# Fitting a nanobody to Helicobacter pylori phosphate acetyltransferase

The surface this nanobody covers is a patch of helices and adjoining loops on phosphate acetyltransferase from Helicobacter pylori, with a mixture of hydrophobic, polar and charged side chains. Every structure and every effect on binding described here comes from computation, so treat each as an informed guess rather than a measurement.

Target sequence: MGLEKKAKKQIKKVVLPESEDERILKAAHRLNAMGAVGLILLGDKEAINSKNLNLNLENVEIIDPSTSHYREEFANSLYELRKSKGLSEQEAEQLVLDKTYFATMLVHSGYAHAMVSGVNHS

Starting nanobody: QVKLEESGGGLVQAGGSLRLSCAASGSTSSIFDMGWFRQAPGKEREFVADIMFPGGITYYADSVKGRFTIYRDNYKNTVYLQMNSLKPEDTAVYYCNAILFGSGREYWGQGTQVTVSS

Predicted structure:
Amino acid sequence: MGLEKKAKKQIKKVVLPESEDERILKAAHRLNAMGAVGLILLGDKEAINSKNLNLNLENVEIIDPSTSHYREEFANSLYELRKSKGLSEQEAEQLVLDKTYFATMLVHSGYAHAMVSGVNHS
Amino acid sequence: QVKLEESGGGLVQAGGSLRLSCAASGSTSSIFDMGWFRQAPGKEREFVADIMFPGGITYYADSVKGRFTIYRDNYKNTVYLQMNSLKPEDTAVYYCNAILFGSGREYWGQGTQVTVSS
């Protein structure tokens, strides 16, 4: 379908949902400088920029789940995937605002290839 | 193609514990989530718990929250369901389920019996 075609165009993007962590922002800077992958940070762009970390994030896409144009699509997709498990439409709408859920839906929908989250470092 | 194999079912007294395992084989790199449903005699199959592979997000049916824990083995495509404080109403066949990225295609295991005696 249309999402599969978009996913194939967006191969090798990695989502970093924990943009409030300065260590994650510094890792994004290093990964961006290496040029090996495309990066998506989840968070408020003004909040990230206000940290004044003097980082080069020019090729890094910054998406705020609360205002993203993906929000409705991801809520609908999450609901359809999880309604047989008891998830309501209202719950799906709230869950996609969470950065980890939003990142998961970016990967599921093919807009990103992988994510690095707090679960990986426990 | 993905194949799911459950194990760990059995007979246990109320208040006891069991751990179920579901091992995935085949084309497993495409798995979005894995989880568990259960079906008691004469009842419809109901959701129990699952874990989304991106992010490690877990989700539980209300009837098992606080008693059951789902988790994934870092080195295997295996998911575990730790079931504590078991009740007779937990008696059912437990089925492993996996959903794939993109297509949403589902795969099911053959089921493992859990029997909780009073």
């Amino acid at each position: 379908m249309g999402l599969e075609k978009k996913a194939k165009k967006q191969i090798k993007k990695v989502v970093l949902p924990e943009s409030e962590d300065e260590r994650i922002l510094k890792a994004a800077h290093r990964l961006n400088a290496m040029g090996a992958v495309g990066l998506i940070l989840l968070g408020d762009k003004e909040a990230i920029n206000s940290k004044n970390l003097n980082l080069n994030l020019e090729n890094v896409e910054i998406i705020d789940p609360s205002t993203s144009h993906y929000r409705e699509e991801f809520a609908n997709s999450l609901y359809e995937l999880r309604k047989s498990k008891g998830l309501s439409e209202q719950e799906a709408e709230q869950l996609v605002l969470d950065k980890t859920y939003f990142a998961t839906m970016l990967v599921h929908s093919g807009y990103a290839h992988a994510m690095v989250s707090g679960v990986n470092h426990s | 193609q993905v194949k799911l194999e459950e194990s760990g079912g059995g007979l246990v007294q109320a208040g006891g514990s069991l751990r179920l395992s579901c091992a995935a084989s085949g084309s497993t790199s495409s798995i979005f989530d894995m989880g568990w449903f259960r079906q008691a005699p004469g009842k419809e199959r109901e959701f129990v718990a699952d874990i989304m592979f991106p992010g490690g997000i877990t989700y539980y049916a209300d009837s098992v929250k606080g008693r059951f824990t789902i988790y994934r083995d870092n080195y295997k495509n295996t998911v575990y369901l730790q079931m504590n404080s078991l009740k007779p109403e937990d008696t059912a066949v437990y089925y492993c389920n996996a959903i794939l990225f993109g297509s949403g295609r589902e795969y099911w295991g053959q089921g493992t019996q859990v029997t909780v005696s009073s």

Residues are numbered sequentially along each chain, with no antibody numbering scheme. CDR1, CDR2 and CDR3 are the nanobody's binding loops. Each mutant is made from the best design so far and compared with it.

## 1. F32K

Binder Phe32, in CDR1, becomes lysine. The starting design cannot be placed reliably on the target, so the phenylalanine has no known partners.

The predicted effect is negative, and the mutation is dropped. The mutant's placement is also uncertain, so contacts cannot explain the result, though a charged group may be a poor substitute for a hydrophobic ring here.

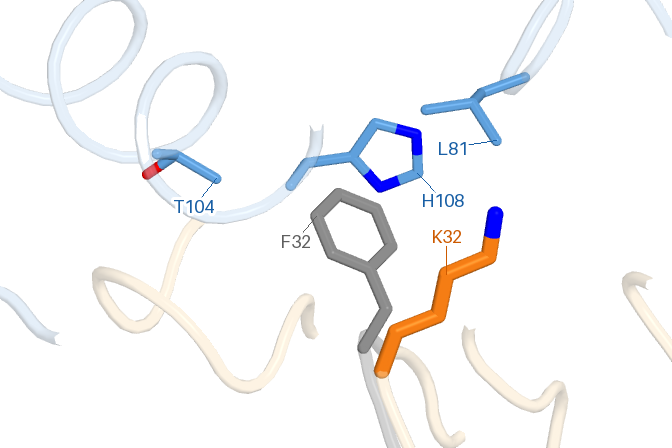
F32K near target Leu81, Thr104 and His108, with the old side chain gray, the new one orange and target residues blue. In every panel, a dashed line is a polar contact in that particular model; some don't hold up in repeat predictions, and the text doesn't count them.

## 2. N97L

Leucine replaces binder Asn97 in CDR3, exchanging a polar amide for a hydrocarbon of similar size. Again, the original residue's contacts are unknown.

The change is predicted to weaken binding, so Asn97 stays. With neither design docked convincingly, lost hydrogen bonding is only a possible cause.

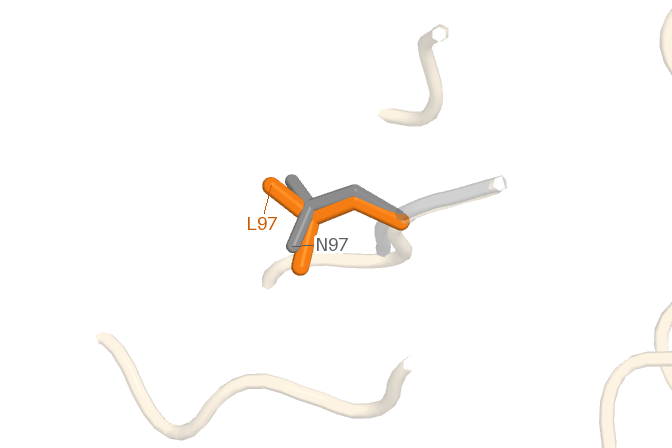
N97L, with the old binder laid onto the new pose and no target residue near enough to draw.

## 3. I57K

In CDR2, binder Ile57, which likewise has no assignable partners, becomes lysine.

The modelled interface improves, and this mutant becomes the best design so far. The nanobody now has a credible position, with Lys57 lying against target Leu95. Lysine's long hydrocarbon stem can probably cover the leucine while its charged tip stays in water.

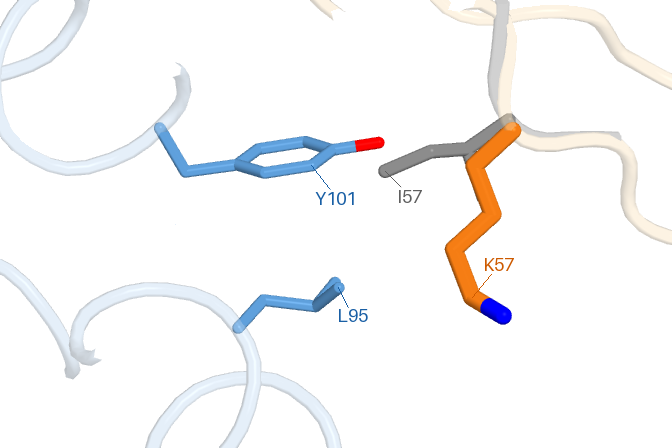
I57K beside target Leu95 and Tyr101, with the old binder laid onto the new pose.

## 4. M52E

Binder Met52 in CDR2 rests against target Arg82 and Tyr101. This mutant puts glutamate in its place.

The mutation is predicted to be damaging and is discarded. The nanobody no longer docks reliably. An acid near arginine looks attractive, but methionine probably supplies nonpolar contact with the arginine stem and tyrosine ring, where a carboxylate would be costly to bury.

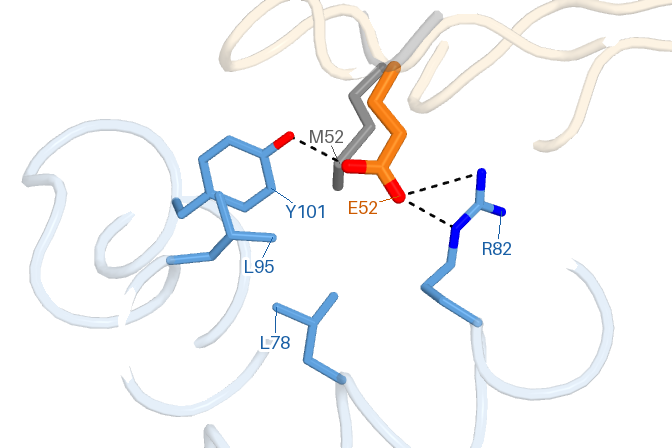
M52E among target Leu78, Arg82, Leu95 and Tyr101.

## 5. G55Q

Glutamine is substituted for binder Gly55, a CDR2 residue that just grazes target Thr100 and Ser122.

The modelled interface deteriorates, so glycine is kept. The mutant has no dependable placement. There may be little room for a side chain, or the loop may need a backbone shape that glycine adopts most easily.

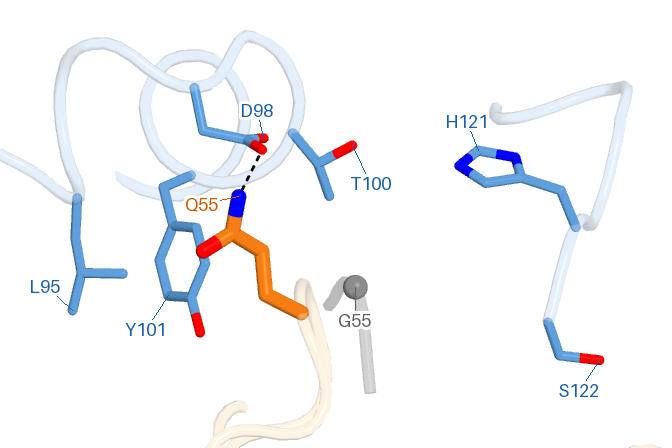
G55Q with nearby target residues, including Thr100, Tyr101 and Ser122.

## 6. D33E

Binder Asp33 in CDR1 forms salt bridges with target Arg82 and Lys85 and also sits snugly against the arginine. Glutamate keeps the charge and adds one methylene group.

This is predicted to weaken binding greatly, and Asp33 remains. The binding arrangement becomes uncertain. Salt bridges depend on geometry as well as charge, and the longer side chain probably carries its carboxylate past the spot where it can meet both partners.

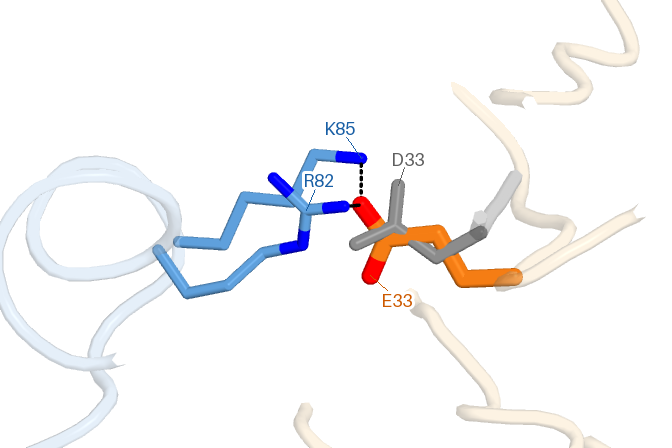
D33E beside target Arg82 and Lys85.

## 7. S30R

Binder Ser30 in CDR1, which makes no consistent contact with the target, becomes arginine.

The mutation is predicted to be advantageous, making I57K/S30R the best design so far. Arg30 brushes target Val107 and His113. Elsewhere, binder Phe32 gains contact with target Leu81 and binder Phe101 with target His108, while binder Asp33 loses its close packing against target Arg82 but keeps both salt bridges. The benefit may come from a small shift of the whole interface as much as from arginine's reach.

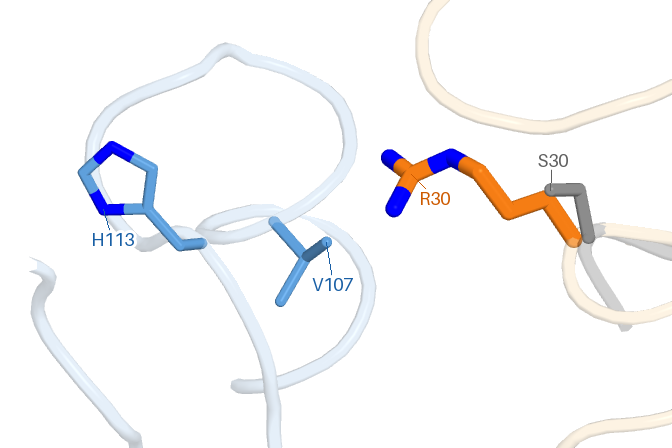
S30R near target Val107 and His113.

## 8. D33E

The same aspartate-to-glutamate exchange is now made with Arg30 present. Binder Asp33 still pairs with target Arg82 and Lys85.

Once more the predicted effect is strongly negative, and the mutant is set aside. It cannot be positioned with any certainty. Seeing this in two backgrounds supports the inference that the site needs aspartate's shorter length.

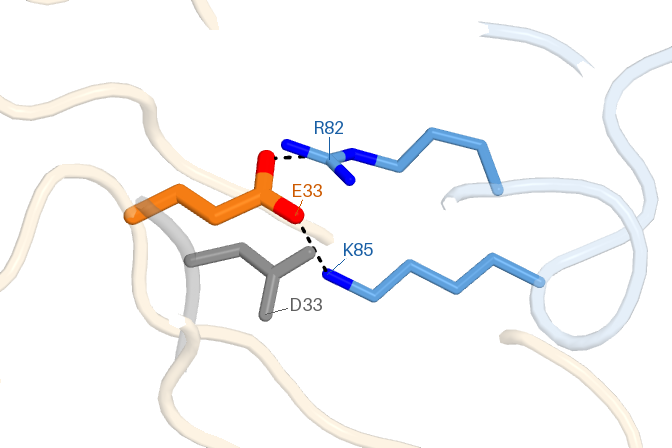
D33E in the Arg30 background, with target Arg82 and Lys85.

## 9. R30L

Leucine takes the place of binder Arg30, which lightly contacts target Val107 and His113.

The modelled interface deteriorates sharply, so arginine is retained. No clear docking position survives. Such light contacts do not account for so large a loss, especially since serine allowed docking without them. This position may simply prefer a polar side chain.

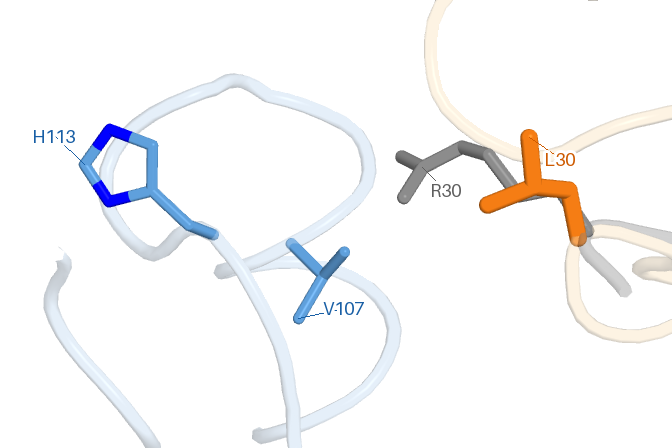
R30L near target Val107 and His113.

## 10. G56M

Binder Gly56 in CDR2 makes only glancing contact with target Tyr101. Here it becomes methionine.

The substitution is predicted to be tolerated, with essentially no change, and is not carried forward. Met56 finds no lasting partner on the target. It probably points away from the interface, where extra hydrophobic surface earns nothing.

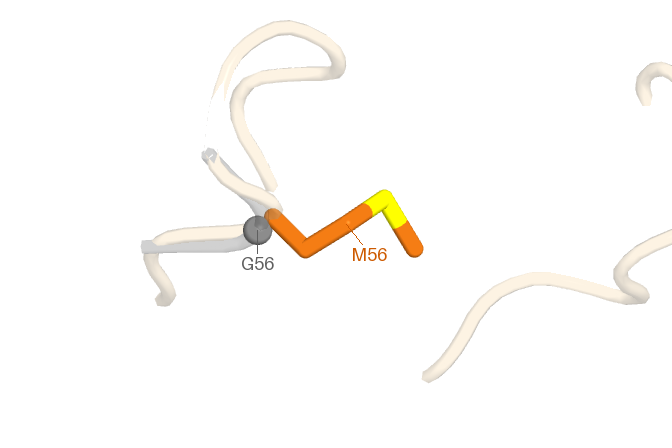
G56M, with no target residue close enough to be drawn.

## 11. G102R

Binder Gly102 in CDR3 hydrogen-bonds through its backbone to target His108. The mutant carries arginine there.

A large weakening of binding is predicted, and Gly102 stays. The nanobody's position is no longer well defined. A backbone hydrogen bond requires close approach, which a bulky side chain may obstruct, either by crowding the target or by reshaping the loop.

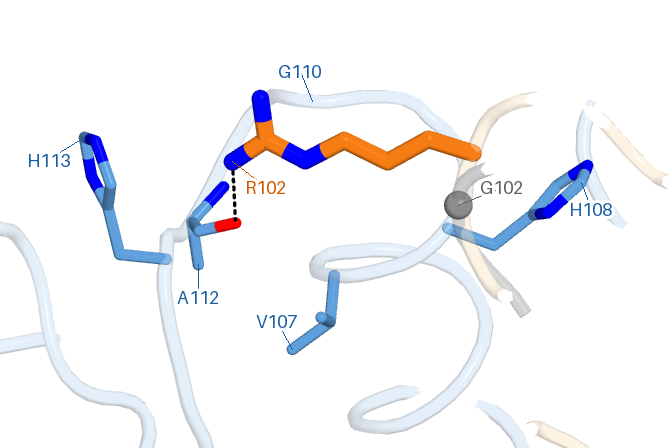
G102R with neighbouring target residues, including Val107, His108 and His113.

## 12. Y59L

Binder Tyr59 in CDR2 lies against target Arg82, Leu87 and Glu91, and hydrogen-bonds to that glutamate. It is changed to leucine.

The mutation is predicted to be severely damaging and is rejected. The complex loses its defined arrangement. Leucine is hydrophobic, but it lacks both the broad ring and the hydroxyl, and either loss could matter.

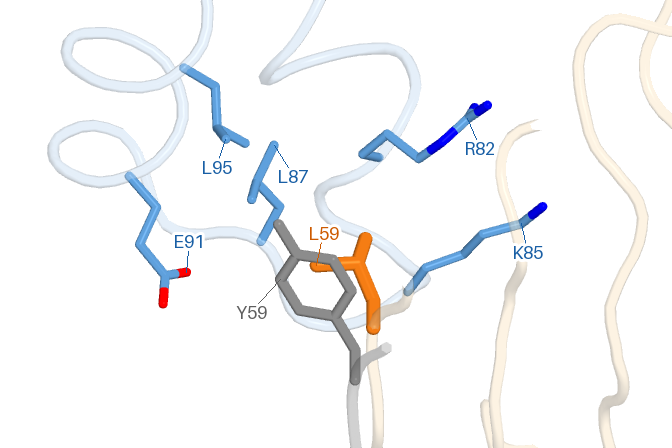
Y59L among target residues including Arg82, Leu87 and Glu91.

## 13. D50E

Binder Asp50 in CDR2 shares target Arg82 and Lys85 with binder Asp33, forming salt bridges to both. It is lengthened to glutamate.

The predicted effect is strongly negative, so Asp50 is kept. Docking again becomes unreliable. As at position 33, preserving charge is not enough, which suggests that this cluster of four charged residues has little room for an extra carbon.

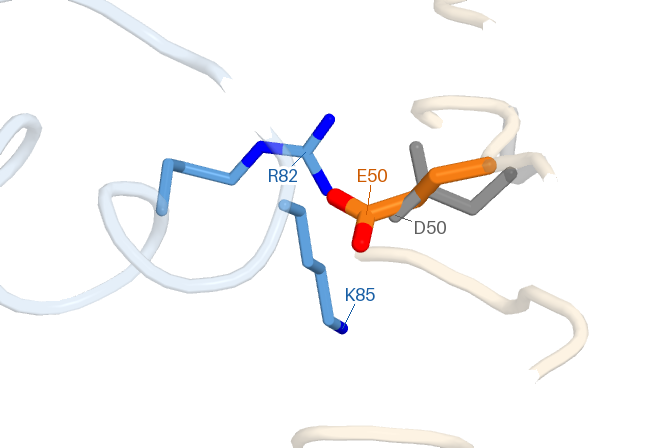
D50E beside target Arg82 and Lys85, with the variant laid onto the earlier design's pose.

## 14. F101L

In CDR3, binder Phe101 leans on target His108. Leucine replaces it with a smaller, branched side chain.

The modelled interface improves greatly, and I57K/S30R/F101L becomes the best design so far. Leu101 contacts target Thr104 as well as His108, and binder Arg30 gains a hydrogen bond to the backbone of target His113. Leucine probably nestles between these residues on successive helical turns better than a rigid ring does, letting CDR1 settle too.

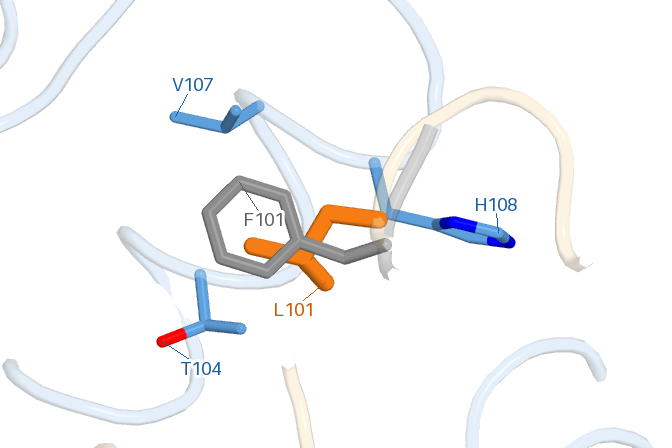
F101L beside target Thr104, Val107 and His108.

## 15. L101W

Binder Leu101, seated against target Thr104 and His108, is enlarged to tryptophan.

This is predicted to weaken binding substantially, and leucine remains. Trp101 touches target Val107 instead of either former partner. Leucine fares better than both aromatic residues, suggesting that compact shape matters more here than total hydrophobic area.

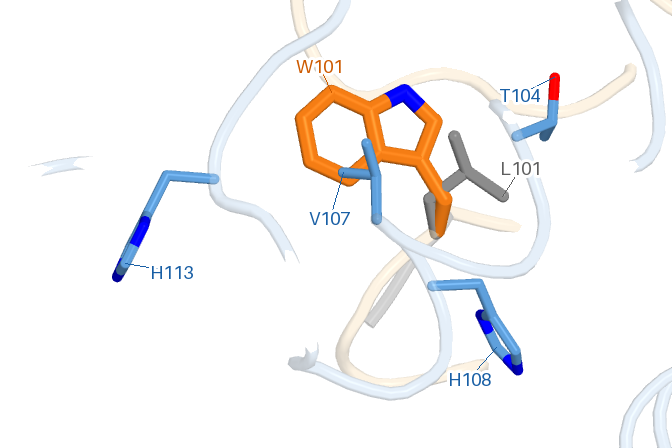
L101W with target Thr104, Val107, His108 and His113.

## 16. Y59R

Binder Tyr59 now contacts target Arg82, Gly86, Leu87 and Glu91, still with its hydrogen bond to Glu91. This time it becomes arginine.

The modelled interface deteriorates markedly, so tyrosine stays. Arg59 retains contact with target Leu87 but brings positive charge close to target Arg82. Binder Ile99 and Leu101 gain contacts with target Lys85 and Val107, respectively. However, binder Arg30 and Pro54 lose their hydrogen bonds to target His113 and Tyr101, and binder Lys57 leaves target Leu95. Charge repulsion, added to the loss of the ring, probably shifts the whole nanobody.

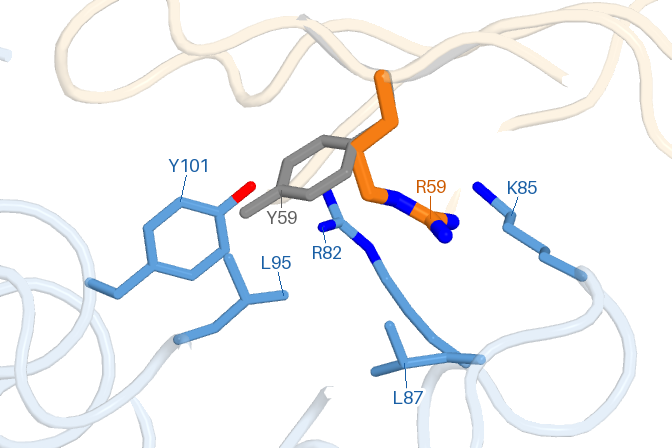
Y59R with target residues including Arg82 and Leu87, the old binder laid onto the new pose.

## 17. Y59D

Aspartate now replaces binder Tyr59, the residue that spans target Arg82, Gly86, Leu87 and Glu91.

The change is predicted to be damaging, though less so than arginine, and is not adopted. Asp59 forms a salt bridge with target Arg82 but gives up the other contacts, and binder Phe32 loses touch with target Leu78. One favorable charge pair apparently cannot replace tyrosine's combination of broad packing and hydrogen bonding, which none of the three substitutes reproduces.

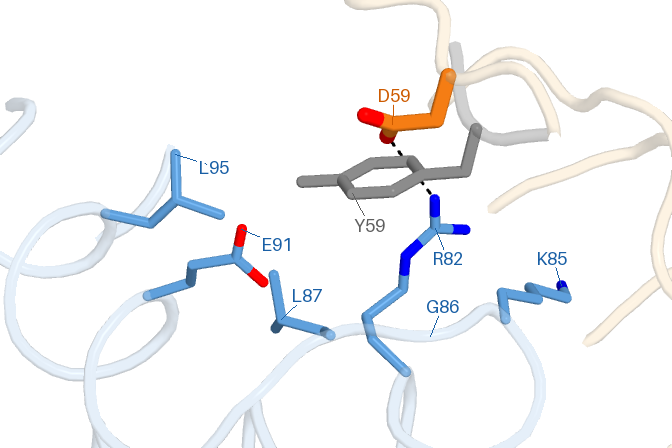
Y59D among target residues including Arg82, Gly86, Leu87 and Glu91.

## What this target wants from a binder

The best design overall is S30R/I57K/F101L. It is predicted to bind far more strongly than the starting nanobody, although confidence in its modelled interface is only moderate.

Final nanobody: QVKLEESGGGLVQAGGSLRLSCAASGSTSRIFDMGWFRQAPGKEREFVADIMFPGGKTYYADSVKGRFTIYRDNYKNTVYLQMNSLKPEDTAVYYCNAILLGSGREYWGQGTQVTVSS

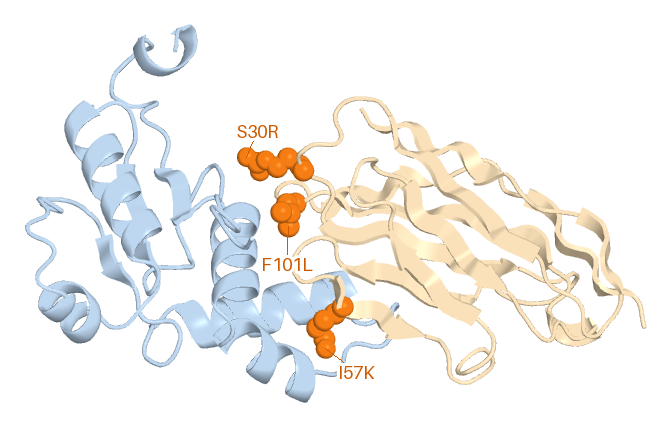
The final complex, with the target pale blue, the binder pale orange and side chains that differ from the start as orange spheres.

The predictions favor short acids facing target Arg82 and Lys85, supplied by binder Asp33 and Asp50. Target Lys85 is further enclosed by binder framework residues Phe37 and Phe47 and hydrogen-bonds to binder Asn97. Beside this cluster, binder Tyr59 offers a ring for packing and a hydroxyl for target Glu91.

Along the helices, the predictions favor well-fitted nonpolar surfaces. Binder Phe32 covers target Leu78, Leu81, Arg82 and Thr104, binder Met52 meets target Arg82 and Tyr101, and a compact leucine at binder position 101 suits target Thr104 and His108. Long, polar-tipped side chains do well at the margins, with binder Lys57 against target Leu95 and Tyr101, and binder Arg30 hydrogen-bonding to target His113. Binder Pro54 and Gly102 add backbone hydrogen bonds to target Tyr101 and His108.

On the binder, the predictions argue against lengthening either aspartate, replacing Tyr59, putting charge at 32 or 52, or using leucine at 30 or 97. They also disfavor aromatic bulk at 101 and large side chains in place of Gly55 or Gly102.